Antibody recognition of an Ada DNA repair metal-binding domain

The target is an Ada DNA repair metal-binding domain-containing protein from Nitrosopumilaceae.

Target sequence: MYHASQIFGGLKMAGYLGDAKSKLVHHLACKKKECDIYNIDMKHRQYFTPDILEQATNQGFIPCKFCIQH

Starting antibody Fv, numbered sequentially along each chain: VH: EVQLVESGGGLVKPGGSLRLSCAASGFTFSNYAMNWVRQAPGKGLEWVGRILTKANGAPTDYAAPVKGRFTISRDDSKNTLYLQMNSLKSEDTAVYYCTTLDYSVSSKSLKTYWGQGTLVTVSS VL: QSVLTQPPSVSGAPGQRVTISCTGSSSNIGGEYYVYWYQQLPGTAPKLIIYGDINRASGVPDRFSASKSGPSASLAITGLQAEDEADYYCQSFDTSLGGAVVFGTGTKVTVL

A model of the two together, with the target as the first chain:
Amino acid sequence: MYHASQIFGGLKMAGYLGDAKSKLVHHLACKKKECDIYNIDMKHRQYFTPDILEQATNQGFIPCKFCIQH
Amino acid sequence: EVQLVESGGGLVKPGGSLRLSCAASGFTFSNYAMNWVRQAPGKGLEWVGRILTKANGAPTDYAAPVKGRFTISRDDSKNTLYLQMNSLKSEDTAVYYCTTLDYSVSSKSLKTYWGQGTLVTVSS
Amino acid sequence: QSVLTQPPSVSGAPGQRVTISCTGSSSNIGGEYYVYWYQQLPGTAPKLIIYGDINRASGVPDRFSASKSGPSASLAITGLQAEDEADYYCQSFDTSLGGAVVFGTGTKVTVL
């Protein structure tokens, strides 16, 4: 199983980013300062295959309420 | 039907060790993070720790009172979660639950499963 | 250490409204984490009743509702019934503890 971003050589589709430190999962396209996704340490970044929210939450990542709405 | 069944509880002396098991069925266990939650008699719920999936490297996190004494592991080939408890203290006396805990914000993803619990009594 | 504080007990007559407060801090409820609520009937495992701050789990009557303001959350039960007599726990996560799970202290609801 491959991720769409891998197919397109560094171009990322809208999707999800996990932070192994906080255990949060964020929307990849999030621009909110509260999420601070650009400063997540490279070693803590987690991507998901398939790239859907349920994959992240099954794996124990917690939806950030600022960028993941219900 | 989803089931989580804890076993291995019993009476143990302070300083002793005990290993709890949680047998899972009815879902793809290897895809789910798992948690241990305990409840002392007449008291509230207390999180013990969690283990993420092997896809994440199976990292563990522990609550402060048990860190260094308890070890969570998983055997996906047996659909079984484990809690190794060492250096047991009287304050570890509790019913121990295994649970997925729900991290969802959507009804489509809502997957909260709990076992019935197993009692650990630490007494001299 | 992060704990979510709840009153030890609340009570009401059948048909009345009770509320249960859940007070946390900016590292948990007041931050990036949602709040969840559990009902625990005597002798049973907890059952999720509210997820994502305000949403009722499947099968939970609409007389249960929840709200959140800053570092605090609240569960309300209207039209109180005998079967609502149980222990109730709020739950969130805490940034200062690496996303650790934190439970509230628990509230016993008594139906008079």
């Amino acid at each position: 199983m491959y991720h769409a971003s891998q197919i397109f050589g560094g171009l990322k589709m809208a999707g999800y980013l996990g932070d192994a430190k906080s255990k949060l999962v964020h929307h990849l396209a999030c621009k909110k300062k509260e999420c601070d996704i650009y400063n997540i340490d490279m070693k803590h970044r987690q991507y998901f295959t398939p790239d859907i929210l349920e994959q992240a939450t099954n794996q124990g990542f917690i939806p950030c309420k600022f960028c993941i709405q219900h | 039907e989803v089931q989580l069944v804890e076993s291995g509880g019993g009476l143990v002396k302070p300083g002793g060790s005990l290993r709890l098991s949680c047998a899972a069925s009815g879902f793809t266990f290897s895809n789910y993070a798992m948690n241990w939650v305990r409840q002392a008699p007449g008291k509230g719920l207390e999180w013990v720790g969690r283990i993420l999936t092997k896809a994440n490297g199976a990292p563990t996190d522990y609550a402060a009172p048990v860190k260094g004494r308890f070890t969570i592991s998983r055997d996906d080939s047996k659909n079984t979660l484990y809690l190794q408890m060492n250096s047991l203290k009287s304050e570890d006396t509790a019913v121990y639950y295994c649970t997925t805990l729900d991290y969802s914000v959507s009804s489509k993803s809502l997957k909260t499963y709990w076992g019935q619990g197993t009692l650990v009594t630490v007494s001299s | 250490q992060s704990v979510l504080t709840q009153p030890p007990s609340v009570s009401g007559a059948p048909g009345q409204r009770v509320t249960i407060s859940c007070t946390g801090s900016s590292s948990n409820i007041g931050g990036e984490y949602y709040v969840y609520w559990y009902q625990q009937l005597p002798g049973t495992a907890p059952k999720l009743i509210i997820y994502g701050d305000i949403n009722r789990a499947s099968g939970v009557p609409d007389r249960f509702s929840a709200s959140k303001s800053g570092p605090s959350a609240s569960l309300a039960i209207t039209g109180l019934q005998a079967e609502d007599e149980a222990d109730y726990y709020c739950q969130s996560f805490d940034t200062s503890l690496g996303g650790a799970v934190v439970f509230g202290t628990g509230t016993k609801v008594t139906v008079l």

All structures here are computed rather than measured, and each change in binding reflects how a structure prediction model rates the interface.

The light N55R mutant, in CDR-L2, scores about level with the starting design, which remains the reference. Asparagine hydrogen bonds to target H70, whereas arginine rests against it. Either kind of contact appears to serve.

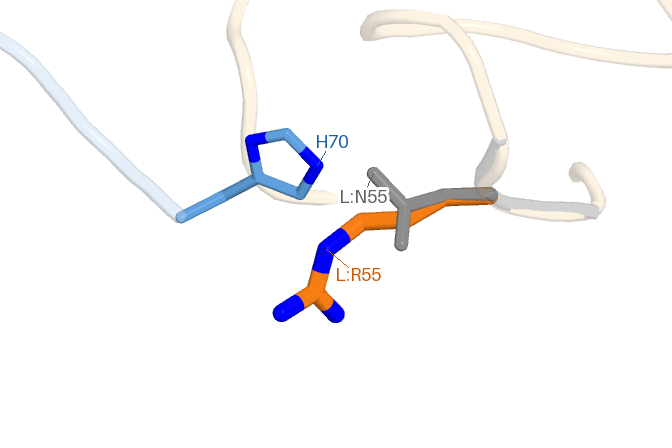
Light N55R beside target H70, with the old side chain gray, the new one orange and target residues blue. In every panel, a dashed line is a polar contact in that particular model; the description keeps to bonds found in a majority of the models.

Light Y33E with light G99S is predicted to bind far worse. In the reference, light Y33 of CDR-L1 lies against target L24 and I62 and hydrogen bonds to the backbone of target S22, while light G99 of CDR-L3 grazes target K21, S22, K23 and I62. The mutant has no reliable pose. Glutamate is a poor chemical match for leucine and isoleucine, but the effects of the two mutations cannot be separated.

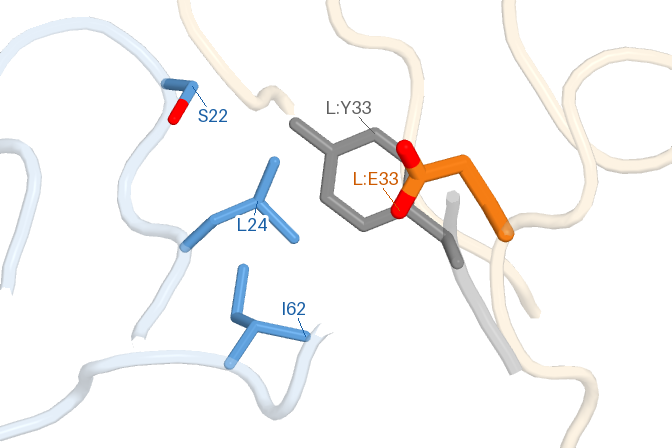
Light Y33E laid onto the reference pose, with target S22, L24 and I62.

Heavy R50Y, in CDR-H2, is much less likely to bind, by the model. The arginine lies against target K23 despite their shared positive charge, and with tyrosine the model cannot settle on a complex. The contacts leave this unexplained, though arginine may help organize a site where heavy D61 forms a salt bridge with the same lysine.

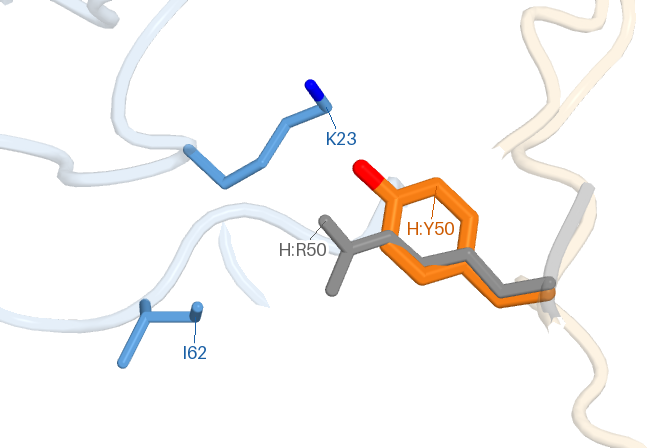
Heavy R50Y superimposed on the reference pose, with target K23 and I62.

Light G52A, in CDR-L2, is predicted to be tolerated, without gain, and is not kept. Glycine and alanine both only brush target H70, although light Y34 loses its packing on that histidine. There seems to be room for a methyl group but no reward for it.

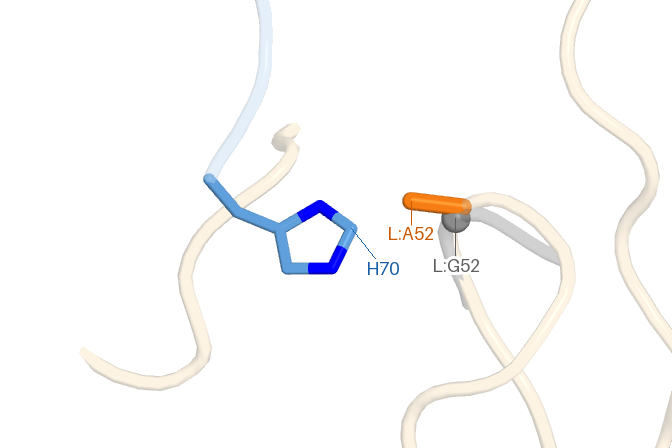
Light G52A near target H70.

The heavy Y103F mutant, in CDR-H3, scores far below the reference. The tyrosine covers target T57, G60 and I62, while phenylalanine yields no dependable pose. Only the hydroxyl is removed, so it may have a structural or polar role that these packing contacts do not reveal.

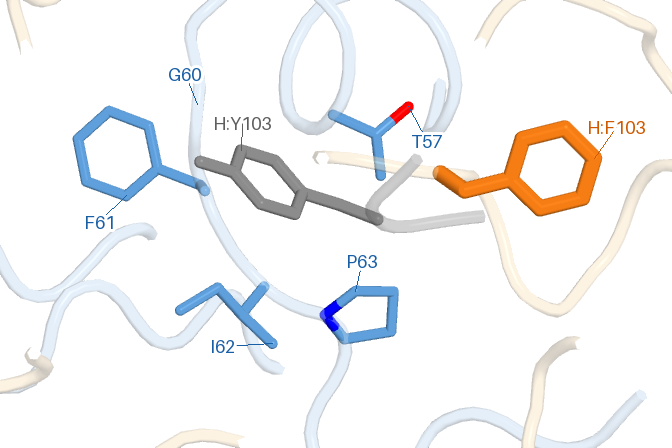
Heavy Y103F placed on the reference pose, with target T57, G60, F61, I62 and P63.

Light G31L, in CDR-L1, is predicted to be severely damaging. The glycine makes only glancing contact with target K65 and F66, and the leucine mutant cannot be placed with confidence. Glycine allows backbone conformations that other residues resist, and the loop may depend on one.

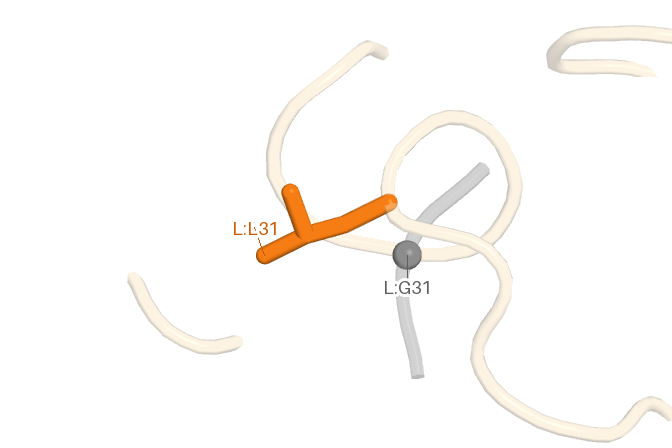
Light G31L laid onto the reference pose, with no target residue close enough to be drawn.

Combining light F93Y and light G99P in CDR-L3 gives a mutant predicted to bind far worse. Light F93 ordinarily presses on target I62, with light G99 skimming that residue and target K21 to K23, but no trustworthy pose remains. A hydroxyl at a nonpolar contact or a proline constraining the loop could each be responsible.

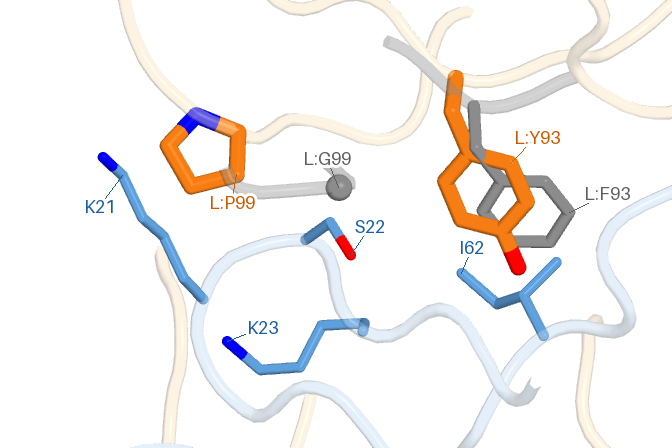
Light F93Y and G99P overlaid on the reference pose, with target K21, S22, K23 and I62.

Heavy N31G with heavy Y32H, in CDR-H1, scores below the reference. Local contacts change little: heavy residue 31 still grazes target N58 and Q59, and histidine lies on target N58 as tyrosine did. In CDR-H3, however, heavy Y103 leaves target G60 and I62, and heavy V105 trades target P63 for E54. The pair may therefore act by shifting the neighboring loop.

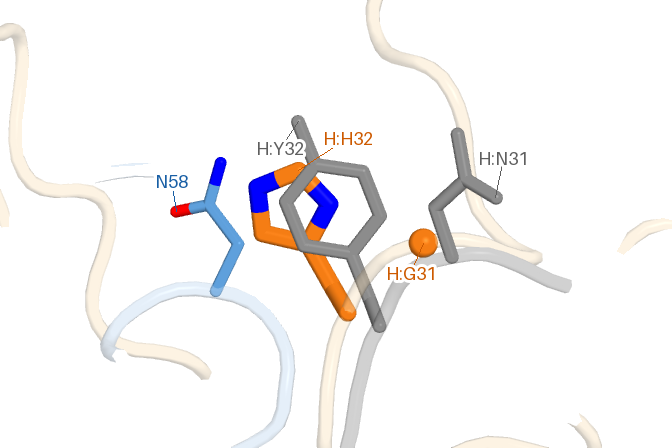
Heavy Y32H and N31G, with target N58.

By the model, light Y34S together with light F93S is far less likely to bind. Light Y34 of CDR-L1 spans target P63, K65 and H70 and hydrogen bonds to the backbone of target I68, while light F93 meets target I62. The mutant has no convincing pose. Serines probably leave too much of this surface uncovered, though the share of each is unknown.

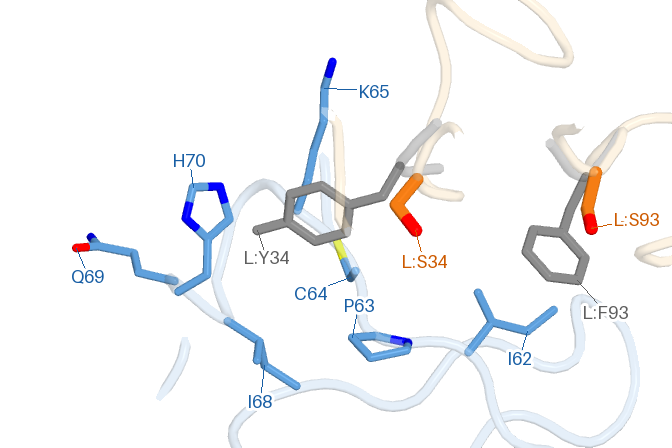
Light Y34S and F93S set onto the reference pose, with target I62, P63, C64, K65, I68, Q69 and H70.

Heavy D102N, in CDR-H3, is predicted to be advantageous and becomes the reference. Neither residue makes a persistent contact with the target at this stage, so contacts do not account for the gain. Asparagine keeps aspartate's shape without its negative charge, which may suit the loop or its surroundings better.

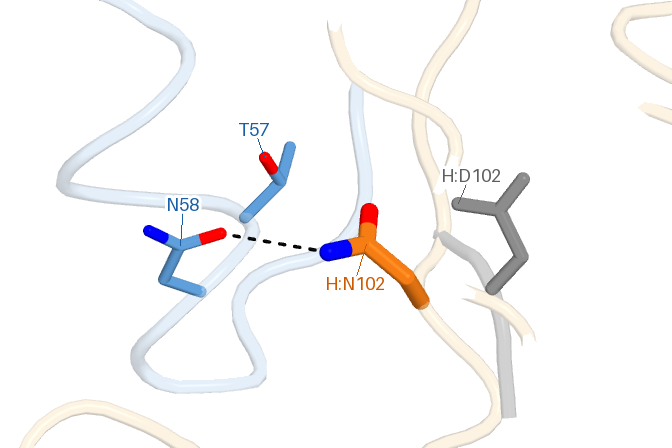
Heavy D102N near target T57 and N58.

The light Y34T mutant scores far below this new reference. Tyrosine lies on target P63 and K65 and bonds to the backbone of target I68, whereas threonine holds no steady contact. CDR-H3 rearranges too: heavy N102 and Y103 gain hydrogen bonds to target N58 and T57, respectively, heavy Y103 exchanges target G60 for P63, and heavy V105 leaves target P63 and H70. These new contacts apparently cannot replace a large aromatic side chain.

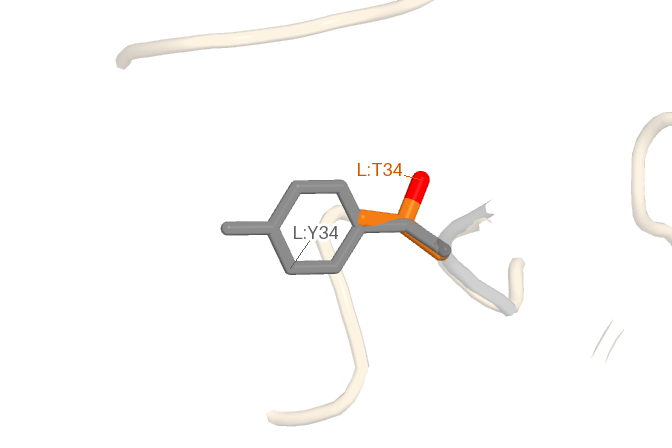
Light Y34T, with the reference binder laid onto the mutant's pose and no target residue close enough to be drawn.

Light Y33F is predicted to bind worse. Phenylalanine preserves the packing on target L24 and I62 but cannot hydrogen bond to the backbone of target S22, and heavy Y103 also slips off target G60. This suggests that the hydroxyl contributes beyond what the ring supplies.

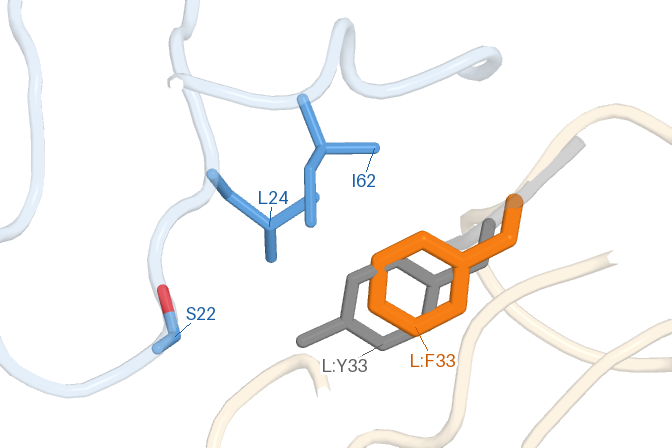
Light Y33F with target S22, L24 and I62.

With heavy V105I and light E32L, the antibody is more likely to bind, by the model, and both mutations enter the reference. In CDR-H3, valine touches target P63 and H70, while the larger isoleucine reaches target L53, I68 and H70. In CDR-L1, leucine keeps glutamate's packing on target L24, C64 and F66 and its backbone hydrogen bond with target K65, and adds contact with target E34. Light Y34 gains a hydrogen bond to the backbone of target K65, while heavy Y103 loses target G60 and I62. Both new side chains plausibly suit their largely nonpolar surroundings, and leucine removes a negative charge near target E34, but neither can be credited alone.

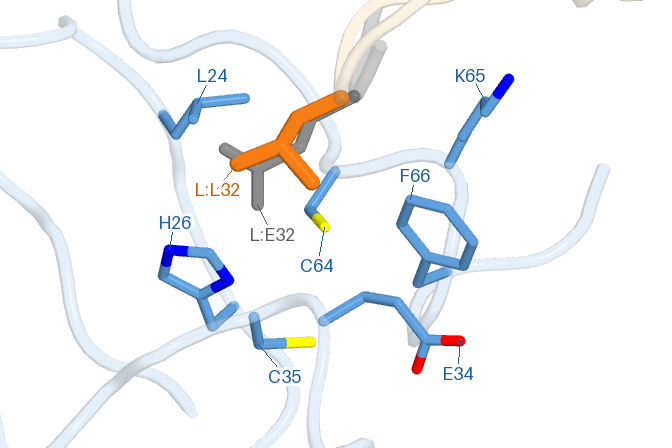
Light E32L among target L24, H26, E34, C35, C64, K65 and F66.

Light G31R is predicted to bind far worse than this reference. The glycine backbone now hydrogen bonds to target K65, whereas arginine loses that bond and merely skims target E34, K65 and F66. Since leucine also scores poorly here, the likelier problem is bulk or backbone geometry rather than charge.

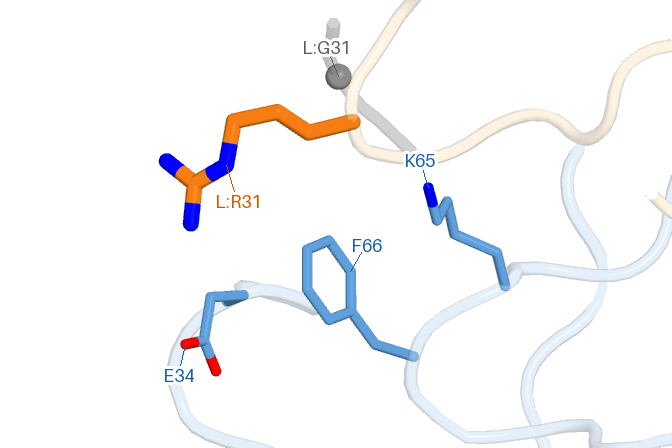
Light G31R with target E34, K65 and F66.

Heavy S104N, in CDR-H3, scores above the reference and is carried forward. Serine scarcely reaches target T57, while asparagine settles against target L53. The benefit may come from the larger side chain covering more of this helical surface.

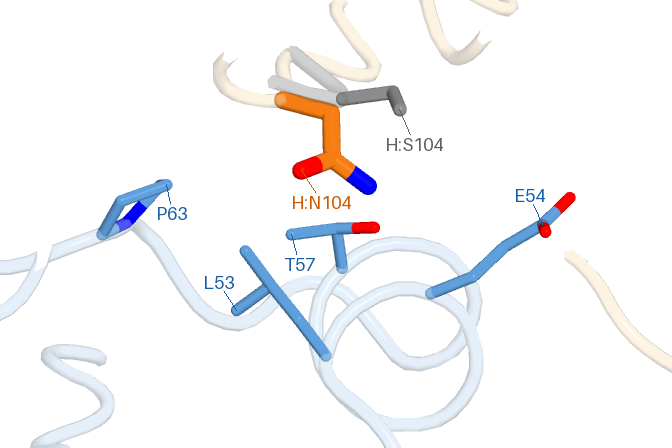
Heavy S104N with target L53, E54, T57 and P63.

The best design overall carries heavy D102N, S104N and V105I and light E32L. It has a confidently modelled interface and is predicted to bind far better than the starting antibody.

Final sequence: VH: EVQLVESGGGLVKPGGSLRLSCAASGFTFSNYAMNWVRQAPGKGLEWVGRILTKANGAPTDYAAPVKGRFTISRDDSKNTLYLQMNSLKSEDTAVYYCTTLNYNISSKSLKTYWGQGTLVTVSS VL: QSVLTQPPSVSGAPGQRVTISCTGSSSNIGGLYYVYWYQQLPGTAPKLIIYGDINRASGVPDRFSASKSGPSASLAITGLQAEDEADYYCQSFDTSLGGAVVFGTGTKVTVL

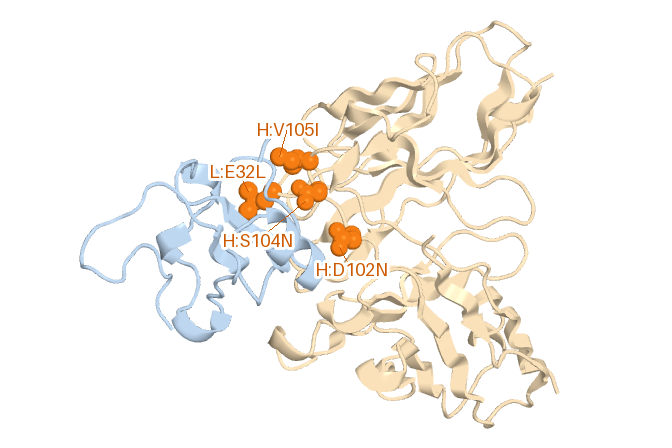
The final complex, with the target pale blue, the binder pale orange and the side chains that differ from the start as orange spheres.

The predictions favor a binder that covers the target's nonpolar patches while hydrogen bonding to its exposed backbone. On the light chain, this means tyrosines at 33 and 34, whose rings provide packing and which bond to the backbone of target S22, K65 and I68, and glycine at 31 beside target K65. Light F93 covers target I62, and light L32 lies on target L24, C64 and F66, though both were altered only alongside other mutations. Light 52 and 55, near target H70, allow some variation.

On the heavy chain, the predictions favor neutral asparagine at 102, which in the final model hydrogen bonds to target T57 and N58, and asparagine at 104 against target L53. Isoleucine at 105, adopted together with light L32, meets target L53, I68 and H70. Heavy Y32, A33, T53 and N56 hold target N58 and Q59, while heavy R50, L52 and D61 surround target K23. The changes to avoid, by the model, are bulk at light 31, a small residue at light 34, loss of the hydroxyl from light Y33 or heavy Y103, and tyrosine in place of heavy R50, however unfavorable that arginine's charge may look.